The target is HicA, the toxin of a toxin-antitoxin system from Clostridia, and the sequence used may cover just one domain of the protein.

Target sequence: MGYTFTWDDIEKICRKLGMKKQGKTAVWKGVGPDGIKRTCVIHAKHKGNIGSGLAQKIATRELGFSSVEEMYNFLKAI

The binder is a nanobody of 123 residues.

Starting design: QVQLVESGGGLAQAGGSLRLSCAASGRIFSTDTIAWFRQPPGKEREFVAAGYWSLSIIYYADSVKGRFTISRDNAKNTVYLQMNSLKPEDTAVYYCAAARRFSLGKAEEYDYWGQGTQVTVSS

Folding the sequences together gives this model.
């Protein structure tokens, strides 16, 4: 069992980080938890849990958390 | 770069209190995390508490929740750990650490460390 997220969770994380939705697109941009400019794509209309591979990509590649675990810790703390 | 110096350690009785200070010299960024770790005798270093104050995120290890409080004085560039209801198992060297990112529990993500301050709690 790993850490699980919904797209609503990802949107909450992005809003807390101060990231901004780019017009009417699914794209959010802003400074990530590592101080680097980041881009994240949020598929807000998809229901259910995000698959573990995609959650890993969102956490580390898109947002810049050190791990999926640290993204989960962030979510729980906000 | 940043340098961290801990102070305030010492001997306490069980049930007592101590306040540790972590004075930072140099630059602290808004995306830095400042944390306390501790190393009990003969054990590995373990996470105690962390603050990511730019977003008002504070996190505690379960073993210290409700007893310890982390806080910051920006004017003095100092982070504190208020330790109440001390137990003998709190005996450890306490370290202040900083990371250039959000980080809660992974010591290897912290690049800057103080020298440590000894806390000893007798029964």
């Amino acid at each position: 069992m790993g850490y699980t997220f919904t797209w609503d969770d990802i949107e909450k994380i992005c809003r807390k980080l101060g990231m901004k939705k780019q017009g009417k697109t699914a794209v959010w941009k802003g400074v990530g938890p590592d101080g680097i400019k980041r881009t994240c794509v949020i598929h807000a209309k998809h229901k259910g849990n995000i698959g573990s591979g995609l959650a890993q990509k969102i956490a580390t590649r898109e947002l810049g958390f050190s791990s999926v675990e640290e993204m989960y810790n962030f979510l729980k703390a906000i | 770069q940043v340098q961290l110096v801990e102070s305030g350690g010492g001997l306490a009785q069980a049930g007592g209190s101590l306040r540790l200070s972590c004075a930072a010299s140099g630059r602290i960024f808004s995306t830095d995390t400042i944390a306390w770790f501790r190393q009990p005798p003969g054990k590995e270093r373990e996470f105690v508490a962390a603050g990511y104050w730019s977003l008002s995120i504070i996190y505690y290890a379960d073993s210290v929740k409700g007893r310890f409080t982390i806080s910051r004085d920006n004017a003095k560039n100092t982070v504190y750990l208020q330790m109440n209801s001390l137990k003998p198992e709190d005996t450890a060297v306490y370290y202040c650490a900083a990371a250039r990112r959000f980080s809660l529990g992974k010591a290897e993500e912290y690049d800057y460390w103080g020298q440590g301050t000894q806390v000893t709690v007798s029964s």

Both chains are numbered sequentially, without an antibody numbering scheme. The site on HicA includes the stretch from Val31 to Gly35, a loop from Gly64 to Ser66, and helical residues such as Lys16, Glu70, Asn73 and Phe74. It offers hydrophobic surface, exposed backbone and charged groups, which the nanobody meets mainly with CDR2 and CDR3. All structures and outcomes here are computed predictions, not experimental measurements.

## L55V and L104G

The first mutant shortens two nanobody leucines. Leu55 in CDR2 lies against the target's Lys16, Leu17 and Phe74, with a backbone hydrogen bond to Lys16. Leu104 in CDR3 touches the target's Asn73 and bonds through its backbone to Glu70.

The mutant scores far above the starting design, and both substitutions are carried forward. Val55 keeps the leucine's contacts, while Gly104 keeps only the backbone bond. The nanobody's Tyr52 gains a hydrogen bond to the backbone of target Pro33 and contact with Phe74, and its Ile57 reaches Lys16. Smaller side chains may let the loops settle closer, though neither substitution can be credited alone.

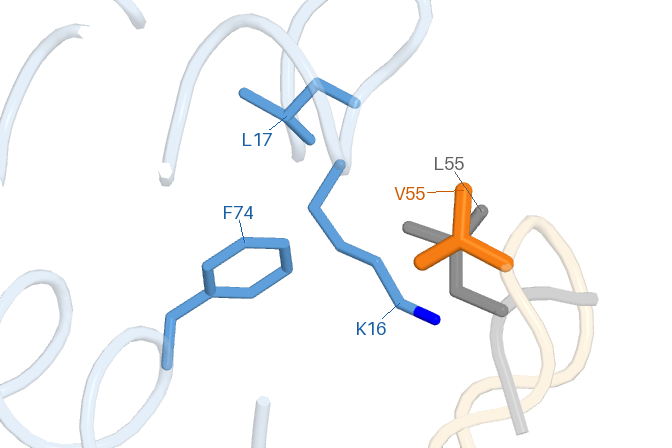
L55V beside target Lys16, Leu17 and Phe74, with the old side chain gray, the new one orange and target residues blue. Dashes in these pictures mark polar contacts in a single prediction; the text counts only contacts that most of the models share.

## F102Y

This substitution adds a hydroxyl to Phe102 in CDR3. Its ring rests against the target's Phe65, Asn73 and Phe74, and its backbone bonds to that of Pro33.

The mutant ranks far below the best design so far. Tyr102 retains the backbone bond and both phenylalanine contacts but trades Asn73 for Pro33. This largely hydrophobic patch may accommodate a polar hydroxyl poorly.

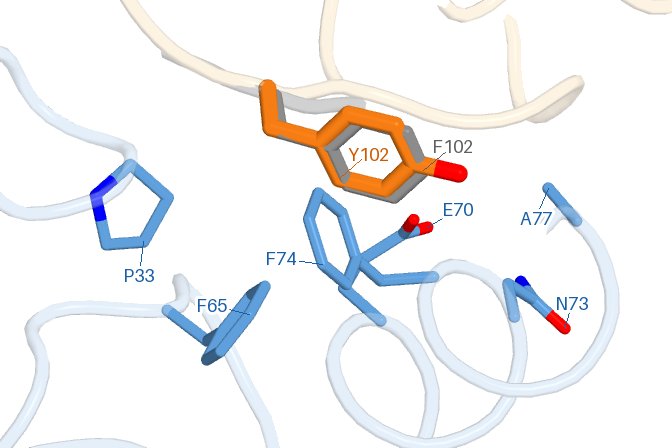
F102Y with target Pro33, Phe65, Asn73 and Phe74.

## I57F

Ile57 in CDR2, which touches the target's Lys16 and Phe74, becomes phenylalanine.

The result is a much poorer predicted binder, with no reliable placement on the target. A broad, rigid ring may not fit the space that suits isoleucine.

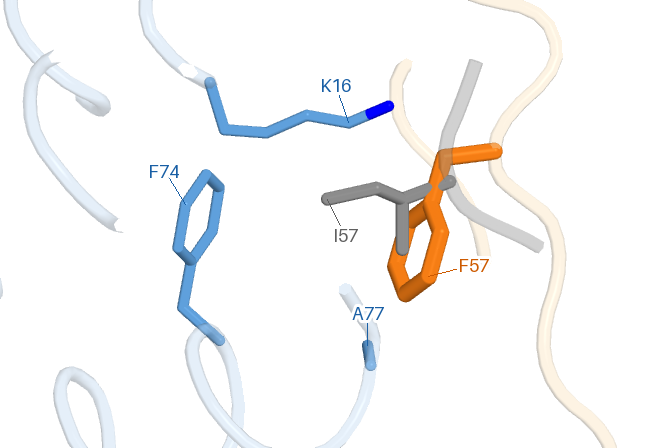
I57F, overlaid on the earlier pose, near target Lys16, Phe74 and Ala77.

## R101A

Arg101 in CDR3 lies along the target's Asp34 and Ser66 and hydrogen-bonds to the backbone of Gly64. Here it is cut back to alanine.

This is predicted to diminish binding sharply, and the modelled complex becomes uncertain. Alanine presumably lacks the reach and hydrogen-bond donors needed to bridge these two target loops.

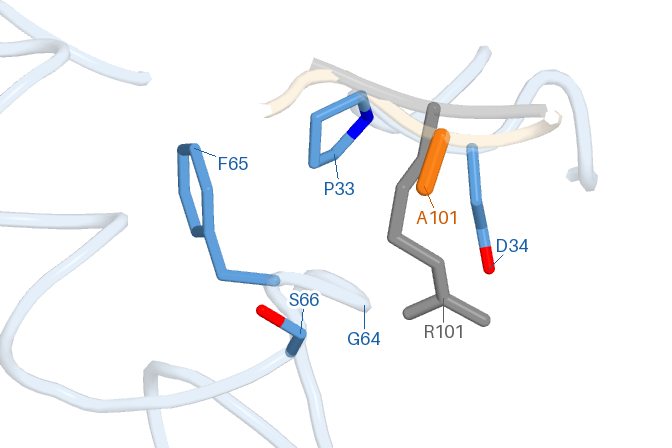
R101A, overlaid on the earlier pose, near target Asp34, Gly64 and Ser66.

## S103R

Arginine replaces Ser103, a CDR3 residue that only grazes the target's Glu70.

The mutant scores far below the best design so far. Arg103 forms a salt bridge with Glu70 and a hydrogen bond to Ser66, and the nanobody's Arg101 also pairs with Glu70. However, the bonds from Tyr52 to target Pro33 and from Gly104 to target Glu70 disappear, as does Phe102's contact with Asn73. Making room for arginine seems to cost more than the new charge pairs return.

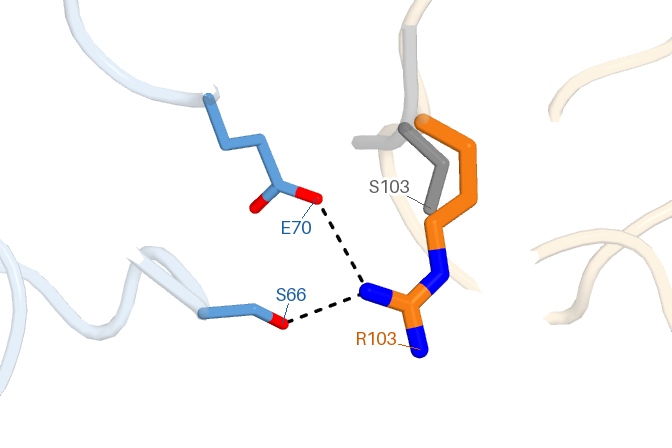
S103R with target Ser66 and Glu70.

## V55W

The nanobody's Val55 contacts the target's Lys16, Leu17 and Phe74 and makes a backbone bond to Lys16. This mutant puts tryptophan there.

It ranks much lower, and its position on HicA cannot be modelled with confidence. The large indole probably crowds this part of the site.

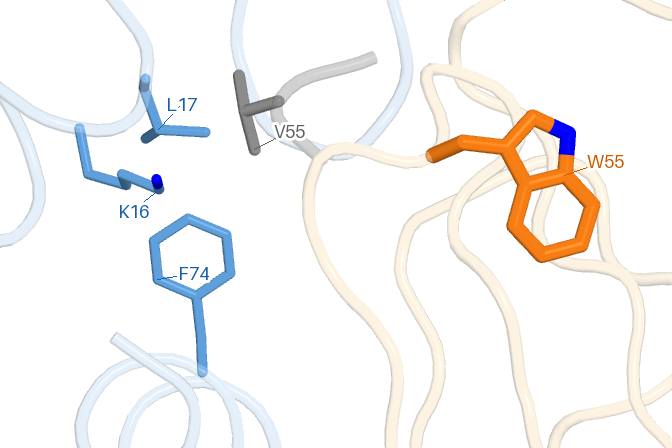
V55W, overlaid on the earlier pose, near target Lys16, Leu17 and Phe74.

## Y52F and S103D

Tyr52 in CDR2 bonds to the backbone of target Pro33 and touches Pro33 and Phe74, while Ser103 brushes target Glu70. They become phenylalanine and aspartate, respectively.

Predicted binding falls steeply, and no dependable pose emerges. Phenylalanine lacks tyrosine's hydrogen-bonding hydroxyl, and aspartate brings a negative charge near Glu70. Either could be responsible.

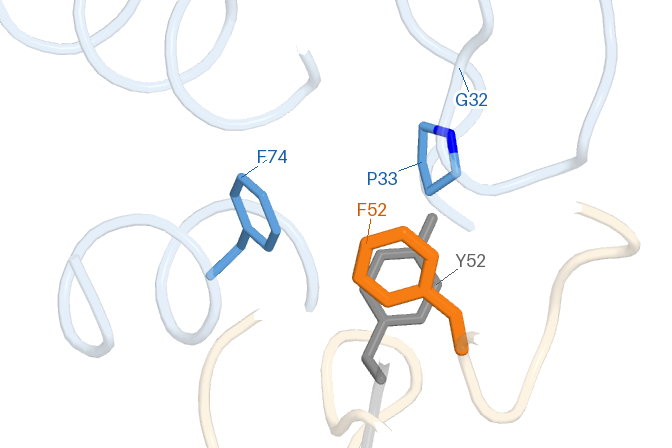
Y52F with target Gly32, Pro33 and Phe74.

## G104S

The nanobody's Gly104, whose backbone bonds to target Glu70, now gains a serine side chain.

The substitution is predicted to boost binding, and this mutant becomes the best design so far. Ser104 keeps the backbone bond, rests against Asn73 and adds hydrogen bonds to Glu70 and Asn73. The nanobody's Ile57 also reaches target Ala77. A small hydroxyl-bearing side chain appears well matched to this polar helix surface.

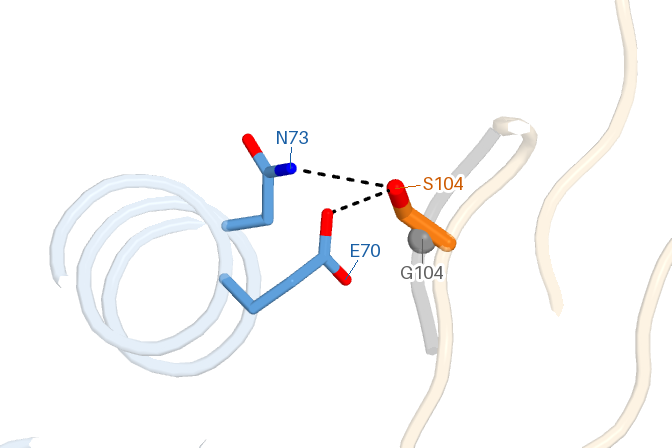
G104S with target Glu70 and Asn73.

## F102I

Isoleucine replaces the nanobody's Phe102, the ring that meets the target's Phe65, Asn73 and Phe74.

The mutant is a far poorer predicted binder and has no well-defined pose. Hydrophobicity alone seems insufficient, perhaps because a branched chain cannot cover the surface that a flat ring does.

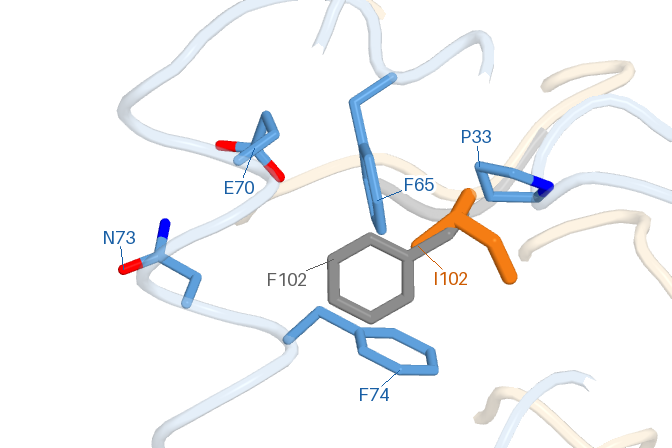
F102I, overlaid on the earlier pose, near target Phe65, Asn73 and Phe74.

## V55L and S103Y

Val55, now touching only the target's Lys16 and Phe74, reverts to leucine. Ser103, at the fringe of target Glu70, becomes tyrosine.

Together they score far below the best design so far, leaving the arrangement of the complex in doubt. Bulk at position 103 is a plausible cause, given the arginine result, but the leucine may contribute.

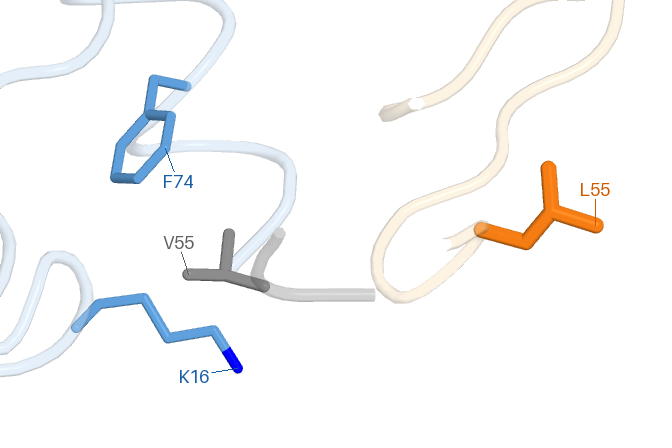
V55L, overlaid on the earlier pose, near target Lys16 and Phe74.

## V55L and K106N

Leucine again replaces Val55 beside the target's Lys16 and Phe74. Asparagine replaces Lys106, a CDR3 residue that forms a salt bridge with target Glu69.

This mutant ranks lower. Leu55 recovers contact with Leu17 and the backbone bond to Lys16, but the nanobody's Ile57 loses target Ala77. Asn106 hydrogen-bonds to Glu70 in place of the salt bridge. The lost charge pair may matter, although its effect cannot be separated from the leucine's.

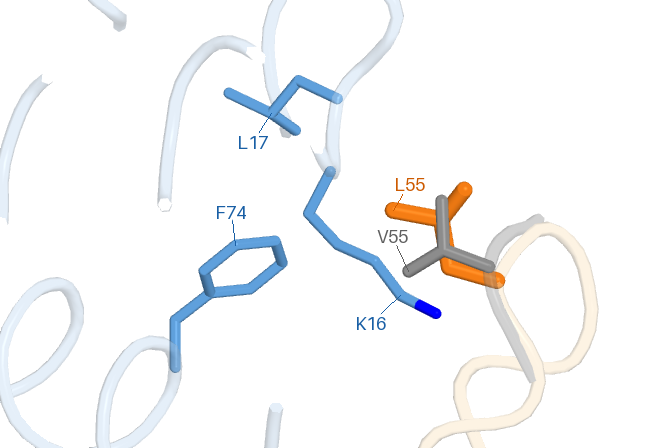
V55L with target Lys16, Leu17 and Phe74.

## S103H

The nanobody's Ser103, in marginal contact with target Glu70, is changed to histidine.

The mutant falls far below the best design so far in the ranking. His103 merely skims Ser66 and Glu70. The nanobody's Phe102 gains contact with Pro33 and Glu70, but hydrogen bonds from its Tyr52 to Pro33 and its Glu109 to Ser66 are lost. Like arginine, histidine appears to disturb neighboring interactions.

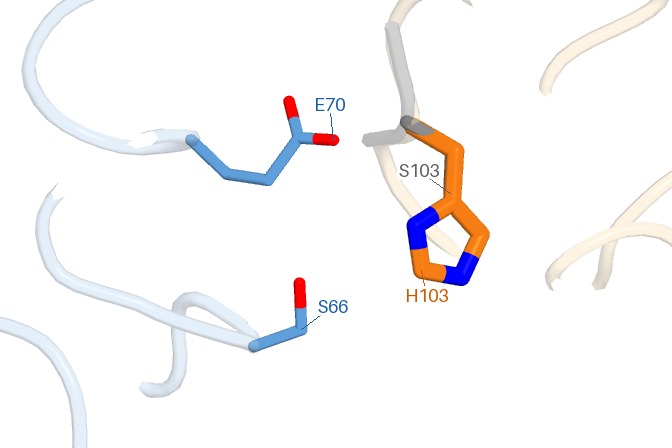
S103H with target Ser66 and Glu70.

## Y59T and F102M

Tyr59 in CDR2, which bonds to the backbone of target Asn73 and touches Ala77, becomes threonine. Methionine replaces Phe102 against the target's Phe65, Asn73 and Phe74.

The pair is predicted to diminish binding greatly, and the modelled pose is unreliable. Threonine is probably too short to reach Asn73, and methionine lacks a flat aromatic face. Their separate effects are unknown.

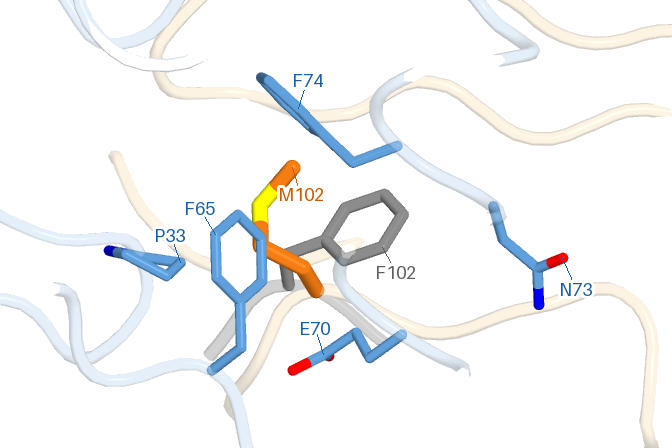
F102M with target Phe65, Asn73 and Phe74.

## E109Y

Glu109 in CDR3 hydrogen-bonds to target Ser66 but also lies against the similarly charged Glu70. Tyrosine takes its place.

The mutant scores about level with the best design so far and is not carried forward. Tyr109 rests against Ser66 and Glu70 and hydrogen-bonds to Ser67. The charge repulsion is gone, but so are the bond to Ser66 and the one from the nanobody's Ser104 to Asn73. Gains and losses may roughly cancel.

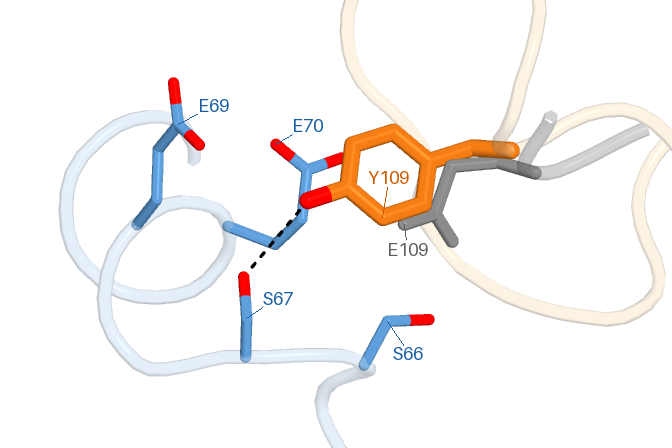
E109Y with target Ser66, Ser67 and Glu70.

## R101F and E109A

Phenylalanine replaces Arg101, which spans the target's Asp34, Gly64 and Ser66. Alanine replaces Glu109 beside target Ser66 and Glu70.

This mutant ranks far lower and cannot be placed with any certainty. Both substitutions remove hydrogen bonds to the same target loop. The R101A result makes the loss of arginine the likelier cause, though this pair does not isolate it.

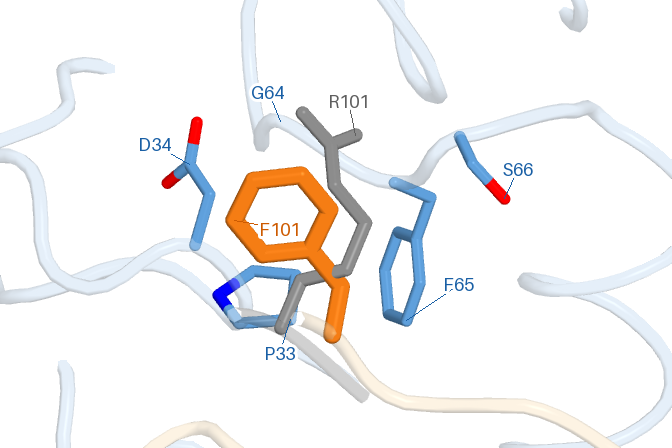
R101F with target Asp34, Gly64 and Ser66.

## Y52D and F102Y

Tyr52, which bonds to the backbone of target Pro33 and touches Phe74, becomes aspartate. Phe102, next to the target's Phe65, Asn73 and Phe74, again becomes tyrosine.

The result is a much poorer predicted binder without a trustworthy pose. F102Y already fares badly alone, and aspartate may compound this by putting a charge near hydrophobic surface.

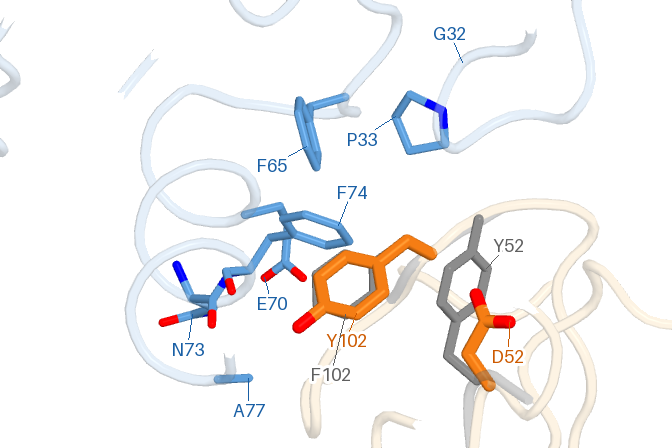
F102Y and Y52D, overlaid on the earlier pose, near target Pro33, Phe65, Asn73 and Phe74.

## The resulting design

The best design overall is the G104S mutant, which differs from the start by L55V and L104S. It scores far above the starting design, and its interface is predicted with confidence.

Final design: QVQLVESGGGLAQAGGSLRLSCAASGRIFSTDTIAWFRQPPGKEREFVAAGYWSVSIIYYADSVKGRFTISRDNAKNTVYLQMNSLKPEDTAVYYCAAARRFSSGKAEEYDYWGQGTQVTVSS

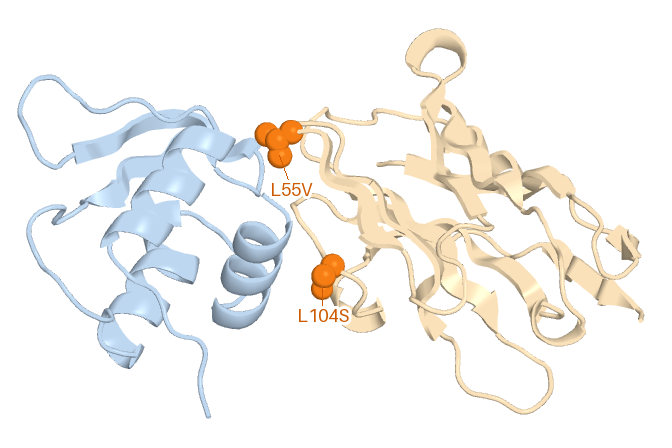
The final complex, with the target pale blue, the nanobody pale orange and side chains that differ from the start as orange spheres.

## What this target wants

The predictions favor a close hydrophobic fit around HicA's Phe74, supplied by the nanobody's Phe102, Tyr52, Val55 and Ile57. Phenylalanine outperforms every alternative tried at 102, while compact aliphatic side chains suit 55 and 57.

Around this core, they favor Arg101 reaching the backbone of target Gly64 and a small, polar Ser104 bonding to Glu70 and Asn73. The nanobody's Tyr52 and Tyr59 bond to the target's backbone, and its Lys106 pairs with Glu69. These seem worth keeping, although they were changed only alongside other residues. Position 109 accepts glutamate or tyrosine.

The predictions disfavor aromatic bulk at 55 and 57, loss of Arg101 and enlargement of Ser103, where even a new salt bridge does not make up for the contacts that are lost.